The target is RecQ-mediated genome instability protein 2.

Target sequence: MASDAVSADSGRGRGRGRGRGGPSVRLPTAPPLKLLAGQLRRCAMGGPGAWRLAREPAGRAPLELAAVWMQGRVLEAAEQGGWARLRDSSGSFTVRGLERVPQGKPCLAPGKYVMVMGVIQNCNPEPCLQAVKMTDLSENPIHESMWELEVEDLHRNIP

Starting minibinder sequence: NEEEERRKLIEEIKDIYYQVLKENQKLSPYEFVYAKVAIEFVEAMATLKQLKKILAYVKEKKEKGEPIDMAELLKIALEDDDQ

Every structure and change in binding described here is a computed prediction, not a measurement.

In your opinion, does V37→L/A38→L push the binder's affinity up or down?

Up, by prediction. Both mutations sit in binder helix 2. Leucine at 37 keeps the valine's contacts with target P31, W69 and L154 and also reaches L33 and K34. Leucine at 38 rests on target P31, which alanine only grazed. The binder shifts, bringing helix 4 against target T29 and A30. The longer side chains probably fill this largely nonpolar surface better, though neither can be credited alone. This becomes the working design.

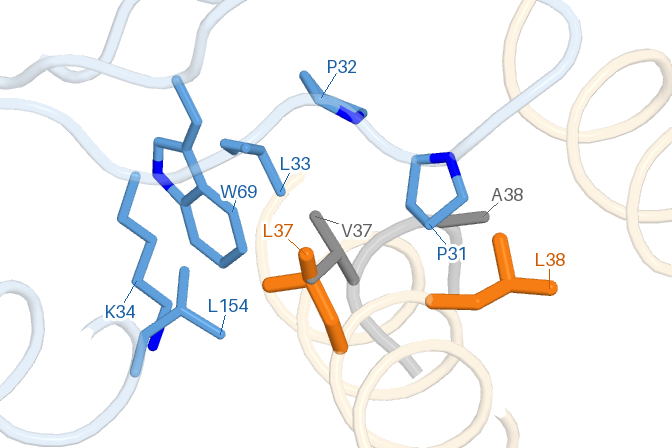
V37→L/A38→L beside target P31, L33, K34, W69 and L154, with old side chains gray, new ones orange and target residues blue. The close-ups each come from a single predicted structure, whose polar contacts are dashed; the text counts only contacts that most of the models share.

Against that working design, is F41→Y/D81→L affinity-enhancing, affinity-reducing or neutral?

Affinity-reducing, as modelled. In helix 2, tyrosine keeps the phenylalanine's contacts with target P32, W69 and M117 and adds M115, but its hydroxyl may suit these nonpolar neighbours poorly. In the binder's tail, position 81 lets go of target Q103, and binder D80 leaves target P102. Either mutation could be responsible, and neither is kept.

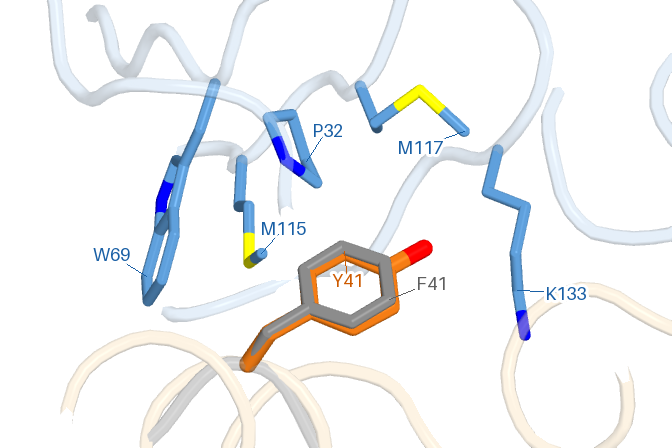
F41→Y among target P32, W69, M115 and M117, with the old binder laid onto the new pose.

What is the expected effect of Y34→D/D80→H on binding?

It is expected to have little effect. Binder Y34, in helix 2, lies against target P31, L33 and I158. Aspartate keeps only P31 of these but forms a salt bridge with target R12, which may offset the lost packing. Histidine at 80 touches target P102 as the aspartate did. The working design stays as it is.

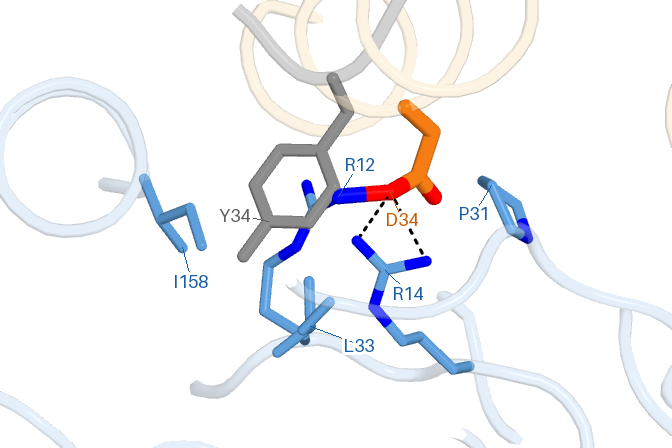
Y34→D with target R12, P31, L33 and I158.

How does L74→K/D81→F change binding?

It sharply erodes predicted binding. Binder L74, in helix 4, lies along target P28, T29 and A30, and lysine instead hydrogen bonds to their backbone. Phenylalanine at 81 trades target Q103 for P102 and K133. Meanwhile binder A71, L78 and D80 lose target T29, P28 and P102, respectively. The new hydrogen bonds may not repay the cost of putting a charge where leucine sat, though the tail mutation could also contribute. Both are dropped.

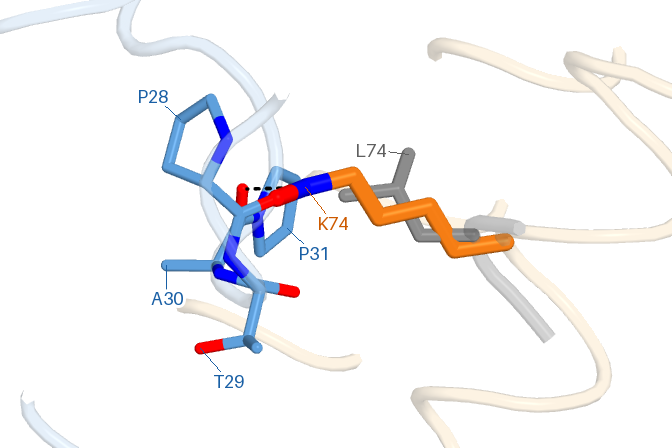
L74→K along target P28, T29, A30 and P31.

How would you characterise the binding outcome of A44→F/A77→W?

Greatly impaired binding is predicted. Binder A44, in helix 2, fits against target W69 and M115, and phenylalanine extends further to L137 and H143. In helix 4, where alanine only brushed target K133, tryptophan meets M117 and K133 and makes a backbone hydrogen bond to the latter. However, the binder shifts: its E40 leaves target W69, and its Q50 loses a hydrogen bond to target K133. The added bulk seems to displace useful contacts, and the pair is discarded.

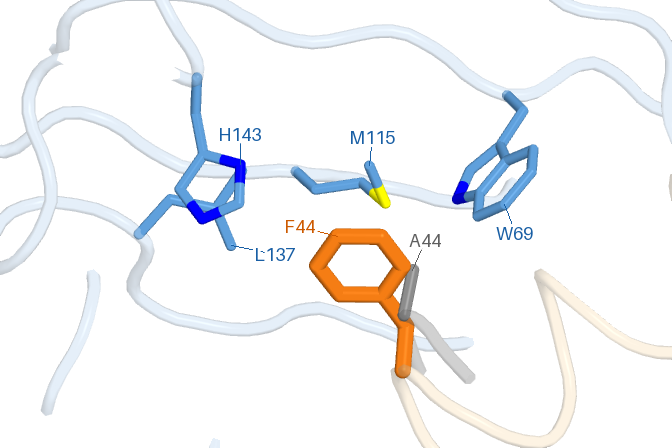
A44→F with target W69, M115, L137 and H143.

Does binding survive Y34→E/A46→G intact?

No, it is predicted to weaken greatly. Glutamate at 34 retains target P31 but gives up L33 and I158, with no salt bridge like the one aspartate found. Glycine at loop position 46 loses a faint contact with target K133 and may loosen the backbone. Binder L38 and A44 also lose target P31 and W69, respectively. Uncompensated loss of packing is a plausible cause, and the working design stands.

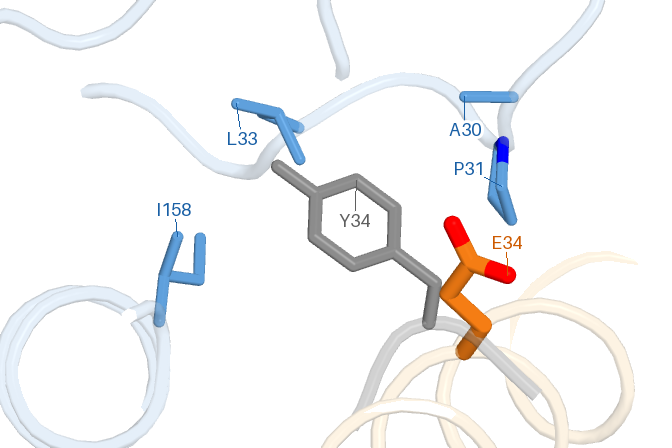
Y34→E near target A30, P31, L33 and I158.

Would you say Y30→F/A71→T moves affinity up or down?

Neither direction, the prediction suggests. In helix 2, phenylalanine keeps the tyrosine's contact with target P159 and adds I158, so the hydroxyl appears dispensable. In helix 4, threonine replaces alanine's packing against target T29 with a hydrogen bond to its backbone, while binder D80 loses target P102. These exchanges bring no clear gain and are not carried forward.

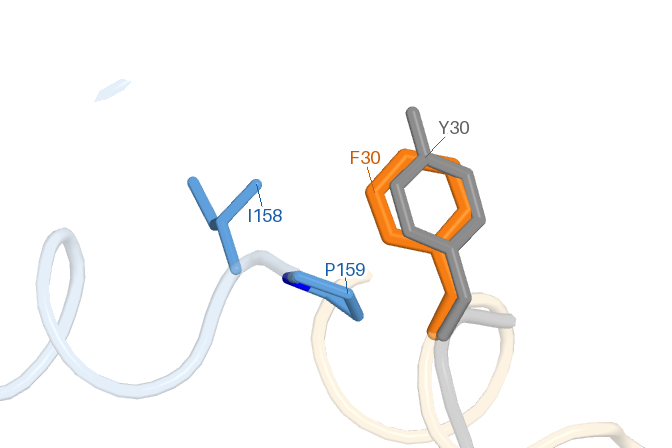
Y30→F beside target I158 and P159.

Would you classify E79→Y/D80→Y as affinity-enhancing, affinity-reducing or neutral?

About neutral, as computed. In the binder's tail, position 79 exchanges a backbone hydrogen bond to target Q103 for packing against R20 and L27. Position 80 leaves target P102 and only skims Q103, and binder A71 loses target T29. The rings seem to rearrange contacts without improving the fit, so the working design is unchanged.

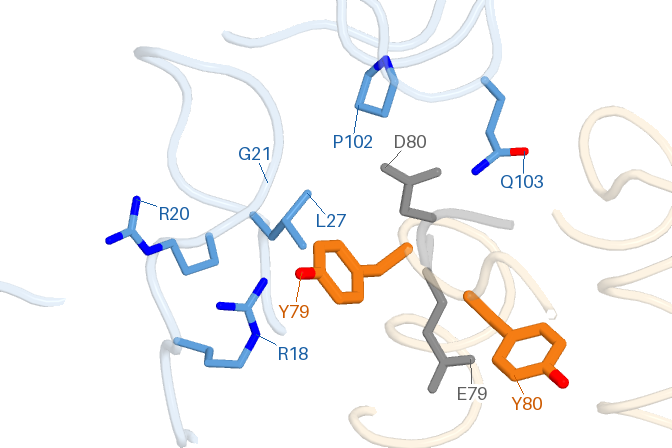
E79→Y/D80→Y with target R20, L27, P102 and Q103.

In short, what effect should Y34→V/L38→N have on binding?

It is expected to diminish binding. Both new side chains still touch target P31, but valine does not reach L33 and I158 as tyrosine did, and asparagine puts a polar amide where leucine met the proline ring. Binder A71 and L74 also come away from target T29. Thinner nonpolar coverage is a likely explanation, and neither mutation is retained.

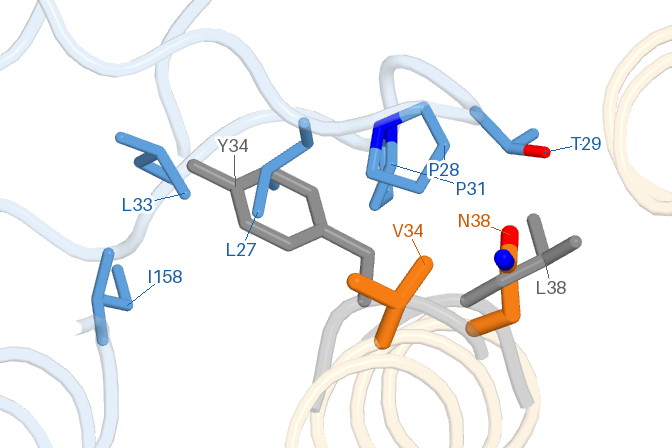
Y34→V/L38→N with target T29, P31, L33 and I158.

Can you briefly explain what Y34→D/M45→N does to binding?

It severely erodes predicted binding. The design cannot be placed reliably on the target, so its new contacts are unknown. In the working design, M45 of helix 2 nestles against target M115, V116, M117 and K133, with a backbone hydrogen bond to K133. Because Y34→D was tolerated alongside D80→H, suspicion falls on the shorter, polar asparagine, or on losing both large side chains together. The design is set aside.

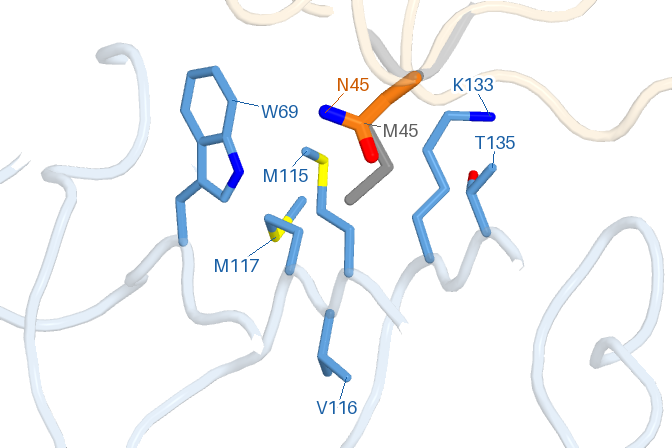
M45→N near target M115, V116, M117 and K133, with the variant laid onto the earlier design's pose.

What binding outcome would you assign to V33→I/L78→E?

Strongly impaired binding, as modelled. Isoleucine at 33, in helix 2, keeps target N157 and adds I158. Binder L78, in helix 4, spans target L27, P28 and M117, whereas glutamate retains only M117. Binder A71 and L74 lose contacts along target P28 and T29 as well. A carboxylate on this nonpolar face probably unsettles helix 4, although it is not tested alone. The pair is not adopted.

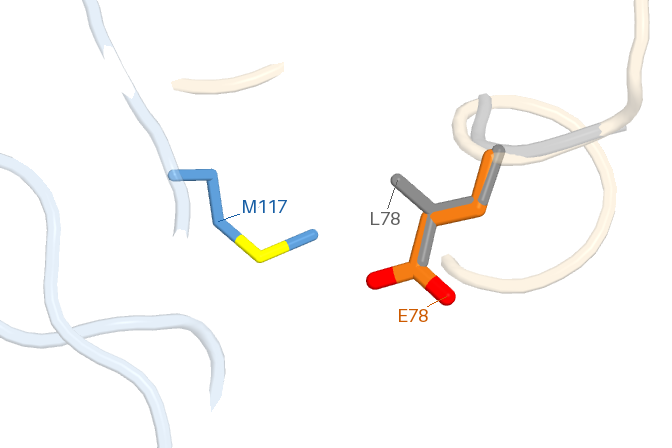
L78→E beside target M117, with the old binder laid onto the new pose.

Does binding come through A44→L/A77→E intact?

No, the prediction is that it weakens. Leucine at 44 touches target W69 and M115 just as alanine did, and glutamate at 77 turns a glancing contact with target K133 into a salt bridge and a backbone hydrogen bond. Binder D80 loses target P102, but the contacts do not readily explain the decline. Crowding at 44 or 77 would fit both designs that enlarge these alanines. The alanines stay.

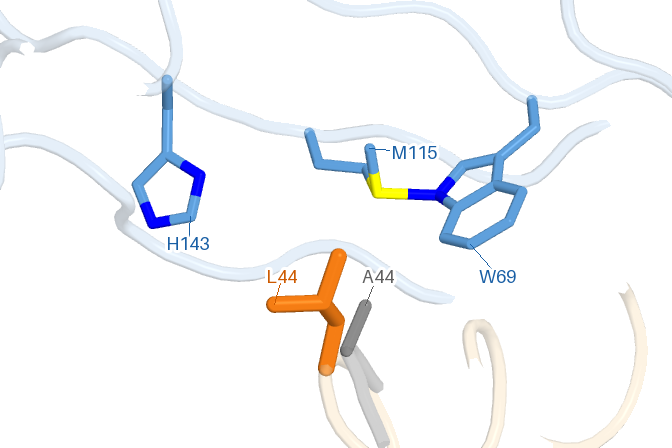
A44→L with target W69, M115 and H143.

Which way do you think Q50→D/D81→Q pushes affinity?

Neither way to any clear degree, by prediction. In helix 3, position 50 swaps a hydrogen bond with target K133 for a salt bridge, and position 81 moves from target Q103 to P102. A charge pair need not outperform a neutral hydrogen bond, since charges are costly to pull away from water. The working design remains in place.

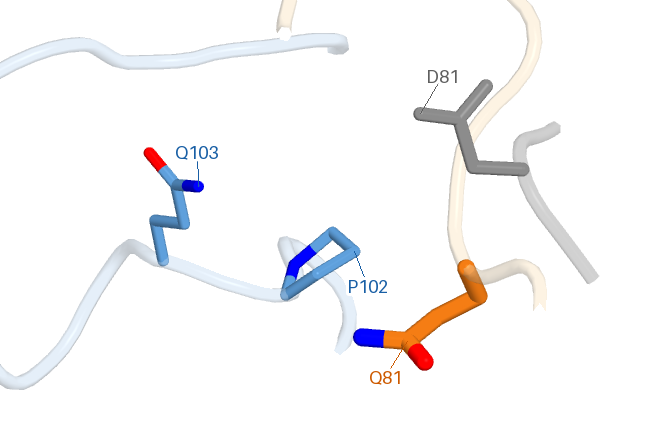
D81→Q beside target P102 and Q103.

Does L38→I/F41→P count as affinity-enhancing, affinity-reducing or neutral?

Strongly affinity-reducing, as computed. Proline at 41 keeps target W69 but loses P32 and M117, and isoleucine at 38 meets target P28 instead of P31. The binder shifts, and its L37, E40 and A44 all part from target W69. Proline removes both an aromatic ring and a backbone hydrogen-bond donor, so it probably distorts helix 2, though isoleucine may share the blame. Both are dropped.

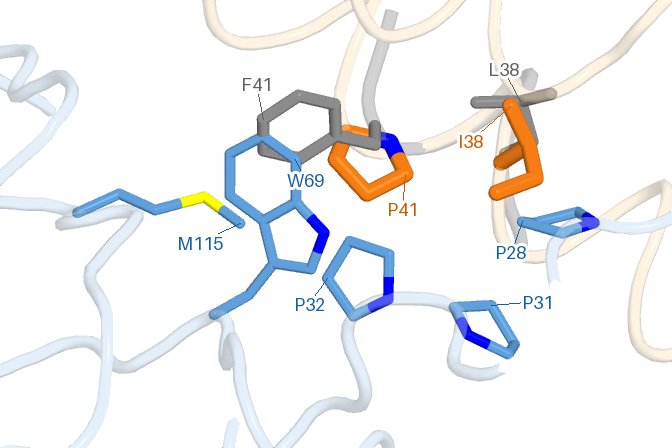
L38→I/F41→P with target P28, P31, P32 and W69, with the old binder laid onto the new pose.

What would you expect N1→M/L37→I to do to binding?

It is expected to reduce binding. Binder position 1 has no lasting contact with the target before or after, which points to position 37. There isoleucine keeps target P31 and L154 but loses L33, K34 and W69. Like the original valine, it branches next to the backbone, so leucine's advantage appears to be one of shape and reach. The working design is retained.

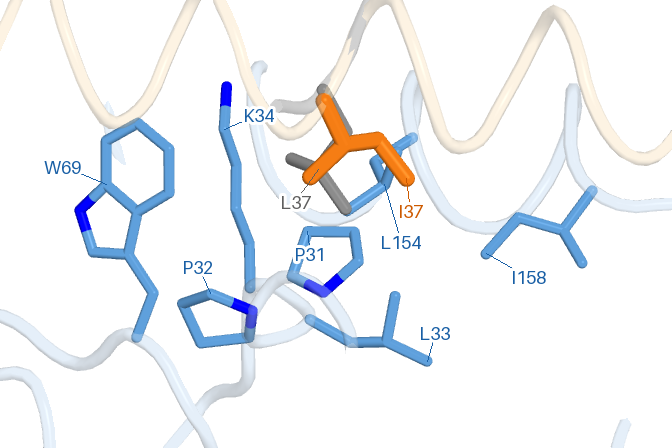
L37→I among target P31, L33, K34, W69 and L154.

Put briefly, how does Y30→K/E72→K alter binding?

It boosts predicted binding. Lysine at 30 rests against target P159 as tyrosine did, and position 72, in helix 4, stays clear of the target in both designs. Binder Y34 gains target A30, but the contacts offer little explanation. The binder's less negative charge may play a part. Both mutations enter the working design.

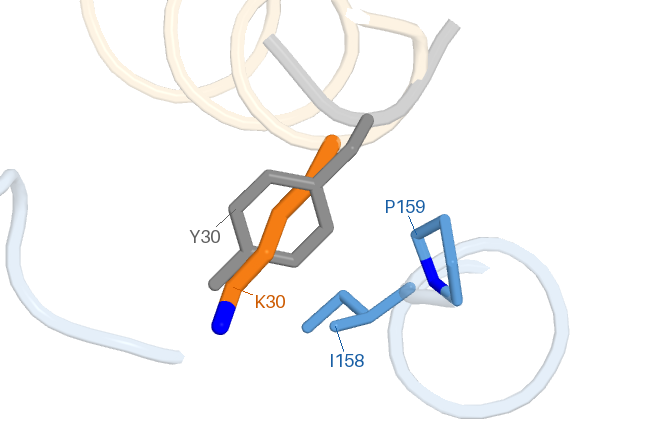
Y30→K beside target I158 and P159.

That design is the best overall. It carries Y30→K/V37→L/A38→L/E72→K, has a confidently modelled interface, and is predicted to bind far better than the starting design.

Final sequence: NEEEERRKLIEEIKDIYYQVLKENQKLSPKEFVYAKLLIEFVEAMATLKQLKKILAYVKEKKEKGEPIDMAKLLKIALEDDDQ

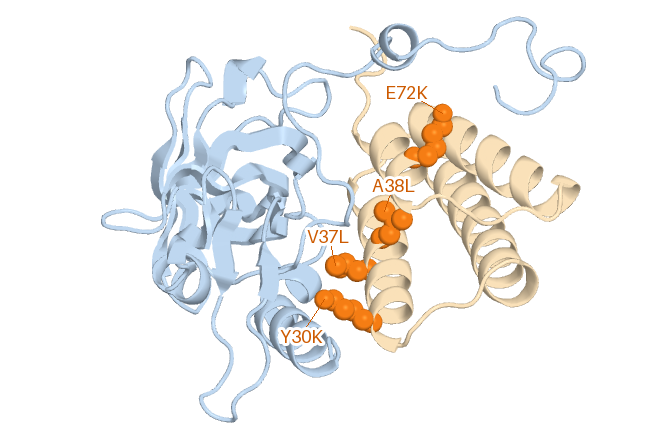
The final complex, with the target pale blue, the binder pale orange and the side chains that differ from the start shown as orange spheres.

The predictions favor a binder that lays a mostly nonpolar face of helix 2 across target P31, L33, W69, M115 and M117. On the binder, that means leucine at 37 and 38, phenylalanine at 41, a small alanine at 44 and methionine at 45. Tyrosine suits binder position 34, where replacement is tolerated only in a design that gains a salt bridge. In helix 4, leucines at 74 and 78 cover target P28 and M117, with alanine retained at 77. Polar support comes from binder E40 pairing with target K34 and binder Q50 with target K133. Lysines at binder positions 30 and 72 are favored as a pair, while 50, 71, 79 and 80 accept the alternatives tried.

Because the mutations come in pairs, individual preferences remain inferences. Taken together, the predictions argue against charged or polar side chains at binder positions 38, 41, 45, 74 and 78, added bulk at 44 and 77 together, branching next to the backbone at 37, and proline within helix 2.